Side-chain swaps in a nanobody against a Haloarcula lyase

The starting design was a nanobody that sat against its target mainly through its long CDR3 loop. That target was L-malyl-CoA/beta-methylmalyl-CoA lyase (citE1) from Haloarcula marismortui. Nothing here was measured; every structure and outcome was a computed prediction.

The target sequence: MTRLCRTFQTAPAAIPNDNSAKFLVSGLTSKGFQAPDWLVPDIEDGTAPSMKDEAVDNIIEHIPDHADDFAGDILPRVEWAYDDANARERGIEQVTRLAEAVGEELDGFVFPKVGRLDDVRDAAGVIADAERDAGLPEGTLEMAIILETAPGRSDLREICQYATDSRLSGLVFGPVDYTAELGGRTLDGERPRWDGLLEALSNETSAADIVAIGGPFDQLFHERAGVTYYNAEGYADQVAYEATIGIDGSWSLHPKQTEQANRIHMPTVEEMERDLHKIESFNEAKREGTGAVVVDGQMVDEATYKNFANTVKTVRAIDETHPAQTEAYYDDDLLARARDVELIFG

The starting nanobody, numbered sequentially rather than by an antibody scheme: QVQLQESGGGLVQPGGSLRLSCAASGYTFDRMEMSWVRQAPGEGREWVSYISESGGSTYYADSVKGRFTIARDNVKNTLYLLMDSLKSDDTAVYYCALGMVVWYKGTYRHGLNVWGQGTQVTVSS

Computed backbone of the complex, before any changes:
Amino acid sequence: MTRLCRTFQTAPAAIPNDNSAKFLVSGLTSKGFQAPDWLVPDIEDGTAPSMKDEAVDNIIEHIPDHADDFAGDILPRVEWAYDDANARERGIEQVTRLAEAVGEELDGFVFPKVGRLDDVRDAAGVIADAERDAGLPEGTLEMAIILETAPGRSDLREICQYATDSRLSGLVFGPVDYTAELGGRTLDGERPRWDGLLEALSNETSAADIVAIGGPFDQLFHERAGVTYYNAEGYADQVAYEATIGIDGSWSLHPKQTEQANRIHMPTVEEMERDLHKIESFNEAKREGTGAVVVDGQMVDEATYKNFANTVKTVRAIDETHPAQTEAYYDDDLLARARDVELIFG
Amino acid sequence: QVQLQESGGGLVQPGGSLRLSCAASGYTFDRMEMSWVRQAPGEGREWVSYISESGGSTYYADSVKGRFTIARDNVKNTLYLLMDSLKSDDTAVYYCALGMVVWYKGTYRHGLNVWGQGTQVTVSS
């Protein structure tokens, strides 16, 4: 089954506001297409250094009130860094506290700034220890990591291979910290393009059957005539690019970005119609004992069929988690076909 | 999903007063910052006023400061703009708008995301 993660929405778990849990609660109570597949209560870069303890307290306070009504997954981002023992110590404490207090309501943790494979194993070990101490079954809590260090990039293949039999379920790209670690610069407004890294990420995560998630889009607004507007087009362009190269999900900084990314990562009505037609035609030919199948002038074989089947599997995964979204997006007849069609190769 | 509807516009003489209202639905109103923005004929949009979620912080453009008052009623889910000492330069379509607010890189970043339909205010002698 395809792991559903069209959207990775970070929500600061504490901010300097009279309602410090404002963004956390907004994420937990999201509706419709603003509901992320992964909500990431953010203790790390999304929360000020002086408010880390309050961020943990807010998660413990608010998760139990909302988790039963939240359809997606909840994975807090804790502090961590492969080269900072103090950050690692704080991260261990955060995982331990959260697993004990709300581990039954959480789906896992996100670890930033991981190093080589051994550091990823260390982070997984922190989760395993916290499960044991909290009395949770082994493997209850999954792990995602942010690929944003030179050592992490160097071990990308090994890390993905480790995921095959571990709690590691996703890799997220962190472009700002990655650029800074390499000593990269912005010259004349040109930001680094990490297209080669994103292509490698898509390849290695696909080989391991885990998710790849793109980095944040921080050109949030543009200004015209003294009024600041949300940059919807810029975000849509980045999400579309990520989808075209096989990145499974997109980083969101706000429910509006989540809505855009959720929609863009859905198979279109046209894609669904096309791929269902190819599947249905192939299945009919197979029952009639026909060997090779040509549909609309194209040969359909097992490899091509898998591409069409991936569309249906994606829609089924969304439908299982968010039936209101699929029912609003697709015609009743089209959705029924996607739900019912037999996937001979899968 | 958030829906915003303005009302209370109309024709008024210079020196007169109006109260605009903005009814909000489809979310937890008391968790959202709100703004008023106006657009005069043939001109771009101009930010007029802002109010925080609780109503504890308000800000005004210099062109309206001292004459306009923004307020909110979080029980009724309604935003108000009380306009006094109206001038011909205040003639515009007035919109309420939902702020989109993000905490990013140690600061609040914000801009306008959802708009009402607008209500016409005409100040004419």
């Amino acid at each position: 089954m395809t792991r559903l993660c069209r959207t990775f929405q970070t929500a600061p778990a504490a901010i300097p506001n009279d309602n410090s849990a404002k963004f956390l609660v907004s994420g937990l109570t999201s509706k419709g297409f603003q509901a992320p597949d992964w909500l990431v209560p953010d203790i790390e870069d999304g929360t000020a250094p002086s408010m880390k303890d309050e961020a943990v307290d807010n998660i413990i306070e608010h998760i139990p009130d909302h988790a039963d009504d939240f359809a997606g997954d909840i994975l807090p981002r804790v502090e961590w860094a492969y080269d900072d023992a103090n950050a690692r110590e704080r991260g261990i404490e955060q995982v331990t506290r959260l697993a004990e207090a709300v581990g039954e309501e959480l789906d896992g943790f996100v670890f930033p700034k991981v190093g080589r494979l051994d550091d990823v194993r260390d982070a997984a070990g922190v989760i395993a220890d916290a499960e044991r101490d909290a009395g949770l079954p082994e493997g209850t809590l999954e792990m995602a990591i942010i690929l944003e260090t030179a050592p992490g990039r160097s071990d990308l293949r090994e890390i993905c291979q480790y995921a095959t039999d571990s709690r590691l379920s996703g890799l997220v790209f962190g472009p700002v910290d990655y650029t800074a670690e390499l000593g990269g610069r912005t010259l004349d407004g040109e930001r680094p393009r990490w297209d080669g890294l994103l292509e490698a990420l898509s390849n290695e995560t696909s080989a391991a059957d885990i998710v790849a998630i793109g980095g944040p889009f921080d050109q949030l607004f543009h200004e015209r005539a003294g009024v600041t507007y949300y940059n919807a087009e810029g975000y849509a362009d980045q999400v579309a690019y990520e989808a075209t190269i096989g990145i499974d999900g997109s980083w969101s900084l706000h429910p509006k970005q989540t809505e855009q990314a959720n929609r863009i990562h859905m198979p279109t009505v046209e894609e669904m119609e096309r791929d269902l037609h190819k599947i249905e035609s192939f299945n009919e030919a197979k029952r009639e004992g026909t060997g090779a199948v040509v549909v609309d002038g194209q040969m359909v074989d097992e490899a091509t069929y898998k591409n069409f089947a991936n569309t249906v599997k994606t829609v089924r995964a969304i439908d299982e988690t968010h039936p209101a979204q699929t029912e609003a997006y697709y015609d009743d007849d089209l959705l029924a076909r996607a739900r019912d069609v037999e996937l001979i190769f899968g | 999903q958030v829906q915003l509807q303005e009302s209370g516009g109309g024709l008024v003489q210079p020196g007169g007063s109006l109260r605009l209202s903005c009814a909000a639905s489809g979310y937890t109103f008391d968790r959202m910052e709100m703004s008023w923005v106006r657009q005069a004929p043939g001109e771009g949009r101009e930010w007029v006023s802002y109010i925080s979620e609780s109503g504890g912080s308000t800000y005004y453009a210099d062109s309206v400061k001292g004459r306009f008052t923004i307020a909110r009623d979080n029980v009724k889910n309604t935003l108000y703009l009380l306009m006094d000492s109206l001038k011909s330069d205040d003639t515009a379509v007035y919109y309420c708008a939902l702020g989109m607010v993000v905490w990013y890189k140690g600061t609040y970043r914000h801009g306008l995301n959802v708009w009402g339909q607008g209500t016409q205010v005409t100040v004419s002698s």

In CDR3, Trp103 and Tyr108 covered a nonpolar patch around the target's Ile15 and Phe23, while Met100 lay among its Phe221, Tyr230, His254 and Lys256. The binder's Tyr104 and Lys105 engaged target Asp218, and its Leu112 paired backbone to backbone with Thr228 in a target strand. From the other loops, Glu33 and Glu53 formed salt bridges with target Lys22. Each new design was built from, and compared with, the best so far, called the working design.

The first design carried R109I and was a poorer predicted binder. Arg109 in CDR3 had leaned on target Phe221, which a shorter, branched isoleucine might not reach. The new complex could not be modelled reliably, so that remained a guess, and arginine stayed.

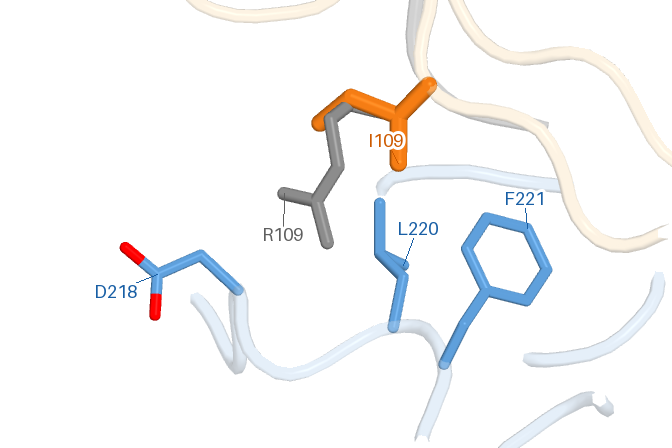
R109I near target Asp218, Leu220 and Phe221, with the old side chain gray, the new one orange and target residues blue. Each close-up shows one of several predicted models, with close polar atoms joined by dashes; the text follows the consensus of the predictions, so the two can differ.

L112K/N113Y left predicted binding about the same. Lys112 kept the backbone hydrogen bond to target Thr228 and added one to Tyr230. Tyr113 rested against target Tyr230 and Lys256, which asparagine had only grazed. The extra contact brought no clear benefit, and the start remained the working design.

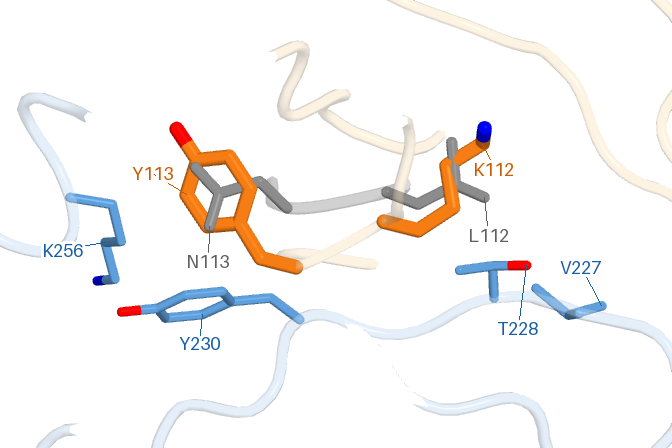
L112K/N113Y beside target Val227, Thr228, Tyr230 and Lys256.

With K105M/N113D, the nanobody became a better predicted binder. Met105 gave up lysine's salt bridge to target Asp218 and found no lasting partner, while Asp113 formed a salt bridge with Lys256 on a target helix. A negative charge beside that lysine plausibly helped, though neither swap was tested alone. Both were carried forward.

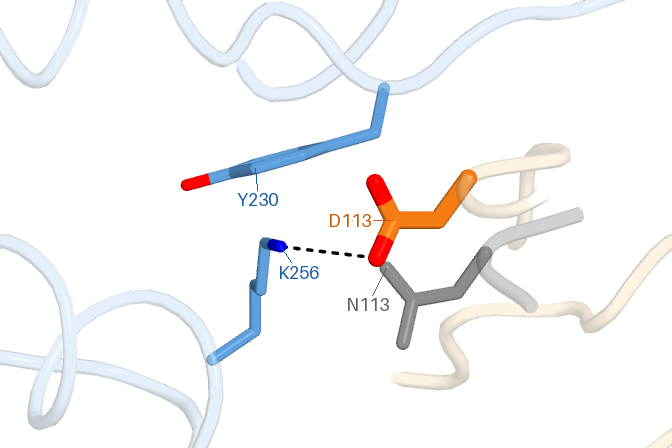
N113D with target Tyr230 and Lys256.

Next came M100L/W103H, an about equally good predicted binder. Leu100 touched the same target residues as methionine, as might be expected of a similarly sized nonpolar side chain. The smaller His103 still met target Pro12, Ile15 and Phe23, but lost tryptophan's contact with Pro16 and its hydrogen bond to the Gly46 backbone. Elsewhere, binder Arg31 gained hydrogen bonding to target Ser26, perhaps compensating. Neither swap was kept.

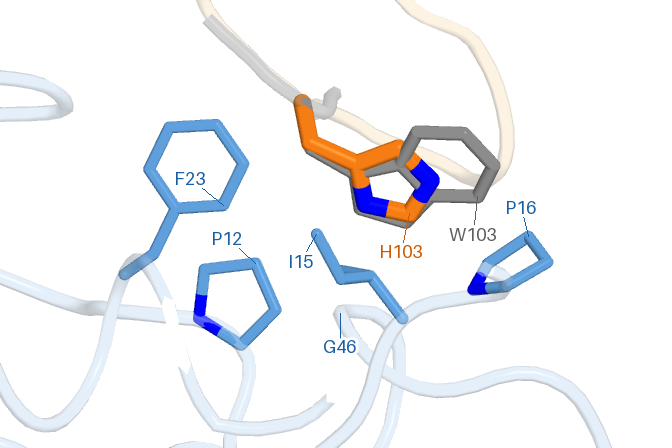
W103H among target Pro12, Ile15, Pro16, Phe23 and Gly46.

R109M/D113W made little difference to the prediction. Met109 preserved arginine's contact with target Phe221 and also reached Leu220, suggesting that a long, flexible chain mattered more there than charge. Trp113 traded the salt bridge for broad contact with target Tyr230, His254 and Lys256. The working design did not change.

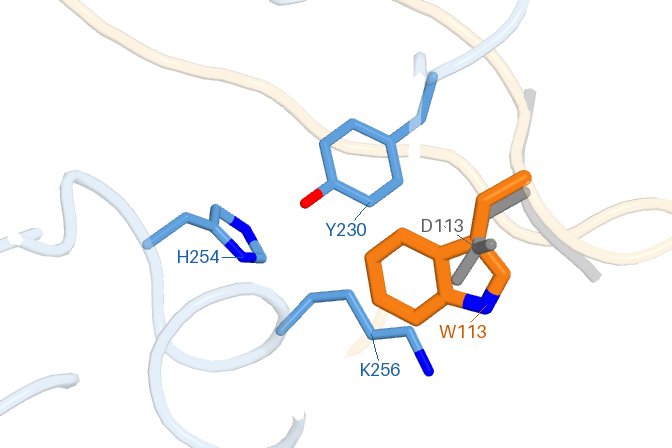
D113W against target Tyr230, His254 and Lys256.

V101T/W103Y gave a better predicted binder. Thr101, like valine, only brushed target Phe23 and His254. Tyr103 lost the bond to target Gly46 but, unlike histidine, covered the whole patch of Pro12, Ile15, Pro16 and Phe23; aromatic rings generally stack well on prolines. Binder Tyr108 shifted its hydrogen bond from target Asn17 to the Pro16 backbone, and binder Arg31 bonded to target Ser26. The gain could not be assigned to either swap, and both joined the working design.

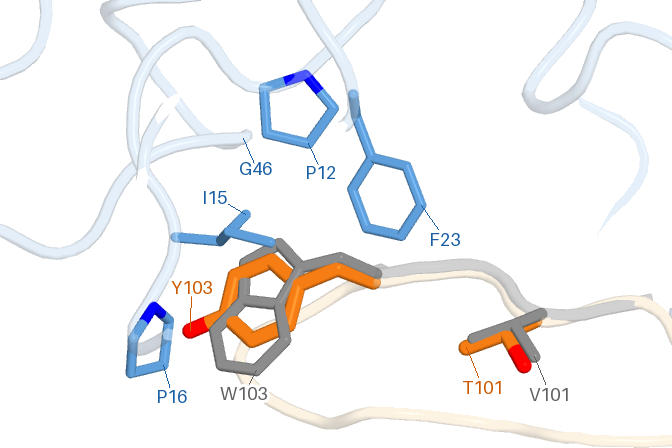
V101T/W103Y with target Pro12, Ile15, Pro16, Phe23 and Gly46.

The design with E53W/M100L came out roughly level in predicted binding. Trp53 in CDR2 lay against target Lys22 in place of glutamate's salt bridge, while binder Glu33 picked up a bridge to that lysine. Leu100 reached target Phe221, which methionine had by then let go, but binder Arg31 lost its bonds to target Ser26 and Ser30. Gains and losses may have cancelled, and the pair was set aside.

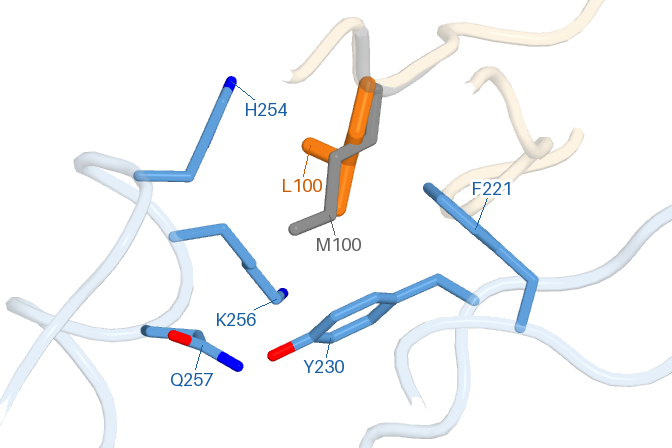
M100L amid target Phe221, Tyr230, His254 and Lys256.

M32W/M100F produced a better predicted binder. In CDR1, Met32 had made no consistent contact, whereas Trp32 lay against target Lys256. Phe100 held methionine's contacts with target Tyr230, His254 and Lys256 and added Phe221. Leucine had reached the same residues without an evident gain, so the benefit may have come from an aromatic ring among aromatic neighbours, from the new tryptophan, or from both. The two swaps were retained.

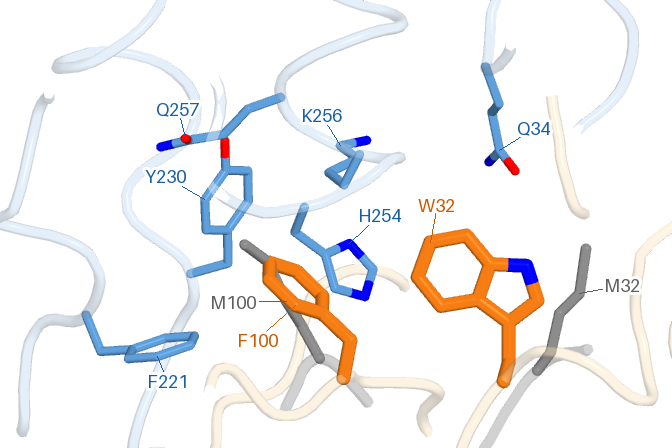
M32W/M100F with target Gln34, Phe221, Tyr230, His254 and Lys256.

E53M/G111Q was a far poorer predicted binder, and no trustworthy model of its complex emerged. Methionine could not reproduce Glu53's salt bridge to target Lys22, although that loss had been tolerated in the design with Trp53. Suspicion therefore fell more on replacing Gly111, which had skimmed target Phe221, Thr228 and Tyr230 and may have given the loop a close fit or a needed bend. Both swaps were dropped.

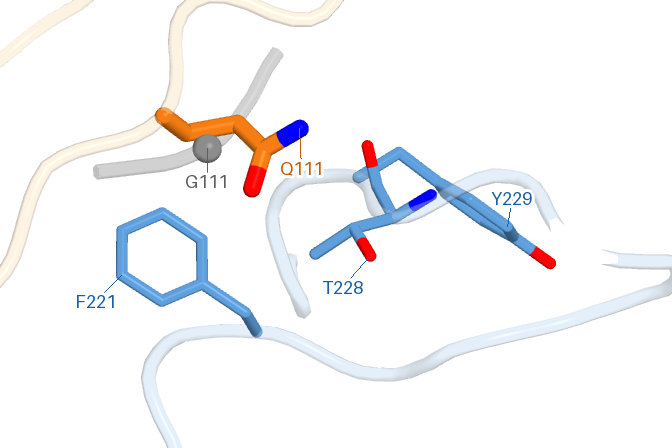
G111Q near target Phe221, Thr228 and Tyr229.

On its own, L112V made the nanobody a poorer predicted binder. The backbone hydrogen bonds to target Thr228 and Tyr230 were present before and after, so the contacts did not explain the decline. The working design kept its leucine.

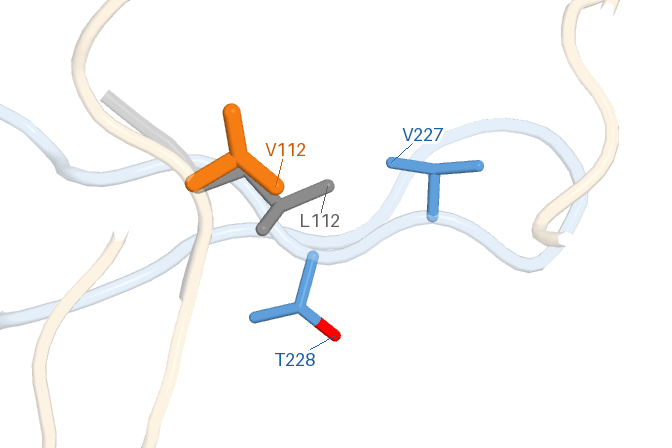
L112V alongside target Val227 and Thr228.

L98R/L112M yielded a better predicted binder. Met112 made the same backbone bonds to the target strand as leucine. Leu98 had lacked a stable target contact, and Arg98 brought its positive charge near target Lys256, normally an unfavorable arrangement. The contacts offered no clear reason for the improvement. Both swaps entered the working design.

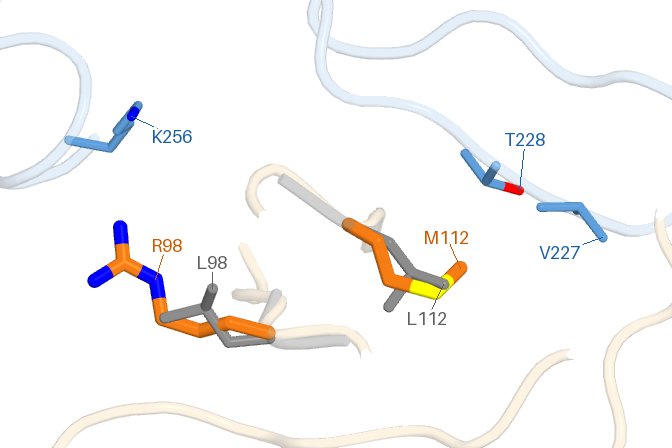
L98R/L112M with target Val227, Thr228 and Lys256.

After E53Q/Y103V, predicted binding was essentially unchanged. Gln53 replaced the salt bridge to target Lys22 with a hydrogen bond. The small Val103 kept target Pro12 and Phe23 but no longer reached Ile15 or Pro16. Its loop neighbours Val102, Tyr104 and Met105 gained contacts with target Leu253, Pro216 and Val176, respectively, which may have made up the difference. The pair was not adopted.

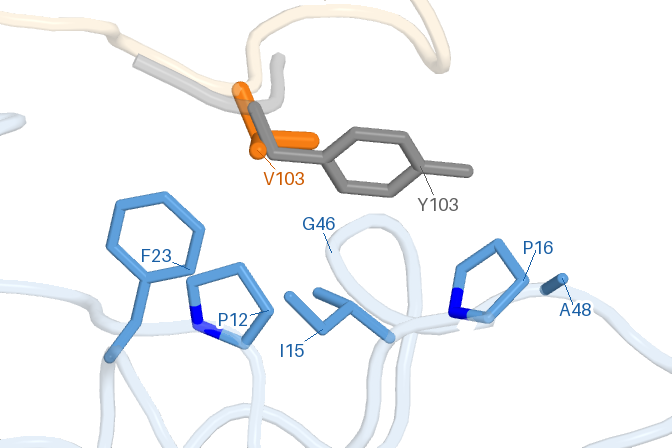
Y103V among target Pro12, Ile15, Pro16 and Phe23.

G111M/D113Y turned out to be a much poorer predicted binder. Met111 pressed against target Leu220, Phe221, Thr228 and Tyr230, where glycine had made hardly any contact, and Tyr113 exchanged the salt bridge to target Lys256 for a hydrogen bond. Meanwhile binder Phe100 lost target Phe221, and binder Val102 lost target Leu220, as though methionine had displaced them. Aromatic residues at binder position 113 had been tolerated earlier, making the loss of glycine the likelier cause. Neither swap went forward.

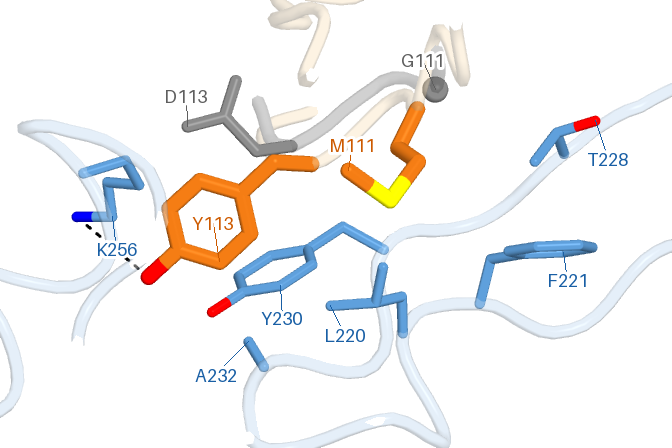
G111M/D113Y with target Leu220, Phe221, Thr228, Tyr230 and Lys256.

R31T/T101L gave a far poorer predicted binder. Arg31 had hydrogen-bonded to target Ser26, Thr29 and Ser30, whereas the short Thr31 made only a backbone bond to target Gln34. Leu101 settled against target Phe23 and bonded through its backbone to His254, both barely within threonine's reach before. Binder Trp32 lost target His254 and binder Glu53 lost its salt bridge, suggesting a wider shift that either swap could have caused. The working design stood.

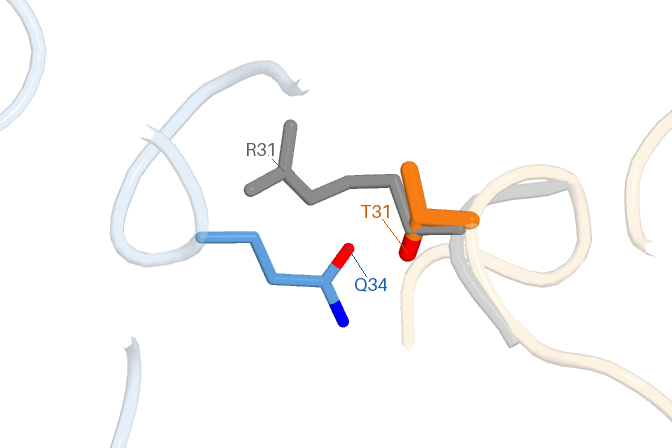
R31T near target Gln34, with the old binder laid onto the new pose.

The best design overall therefore carried M32W/L98R/M100F/V101T/W103Y/K105M/L112M/N113D. It was a far better predicted binder than the start, and its interface was modelled with confidence.

Its sequence: QVQLQESGGGLVQPGGSLRLSCAASGYTFDRWEMSWVRQAPGEGREWVSYISESGGSTYYADSVKGRFTIARDNVKNTLYLLMDSLKSDDTAVYYCARGFTVYYMGTYRHGMDVWGQGTQVTVSS

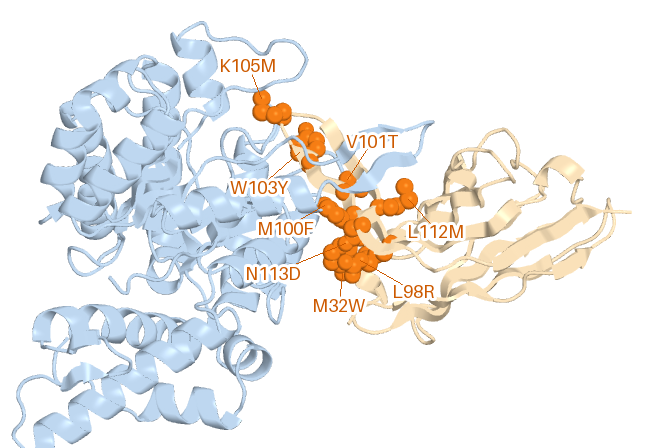
The whole final complex, with the target pale blue, the binder pale orange and side chains that differ from the start as orange spheres.

Taken together, the predictions favored a CDR3 that covered two target patches with aromatic rings: Phe100 against Phe221, Tyr230 and His254, and Tyr103 with Tyr108 around Ile15 and Pro16. They also favored flanking target Lys256 with an acidic Asp113 and a broad Trp32, although every gain came from paired swaps, so individual credit stayed uncertain. Binder position 112 paired with the target strand through its backbone and accepted long side chains more readily than valine. Supporting these were the binder's nonpolar Val102 and aromatic Tyr104, a long hydrogen-bond donor at 31, a long, flexible chain at 109, and a partner for target Lys22 at 53, not necessarily a charged one.

The predictions argued against isoleucine at 109, valine at 112, the R31T/T101L pair, and replacing Gly111 with a long side chain. Added contacts alone were no guarantee of a better predicted binder, particularly when they came at the expense of those the loop already made.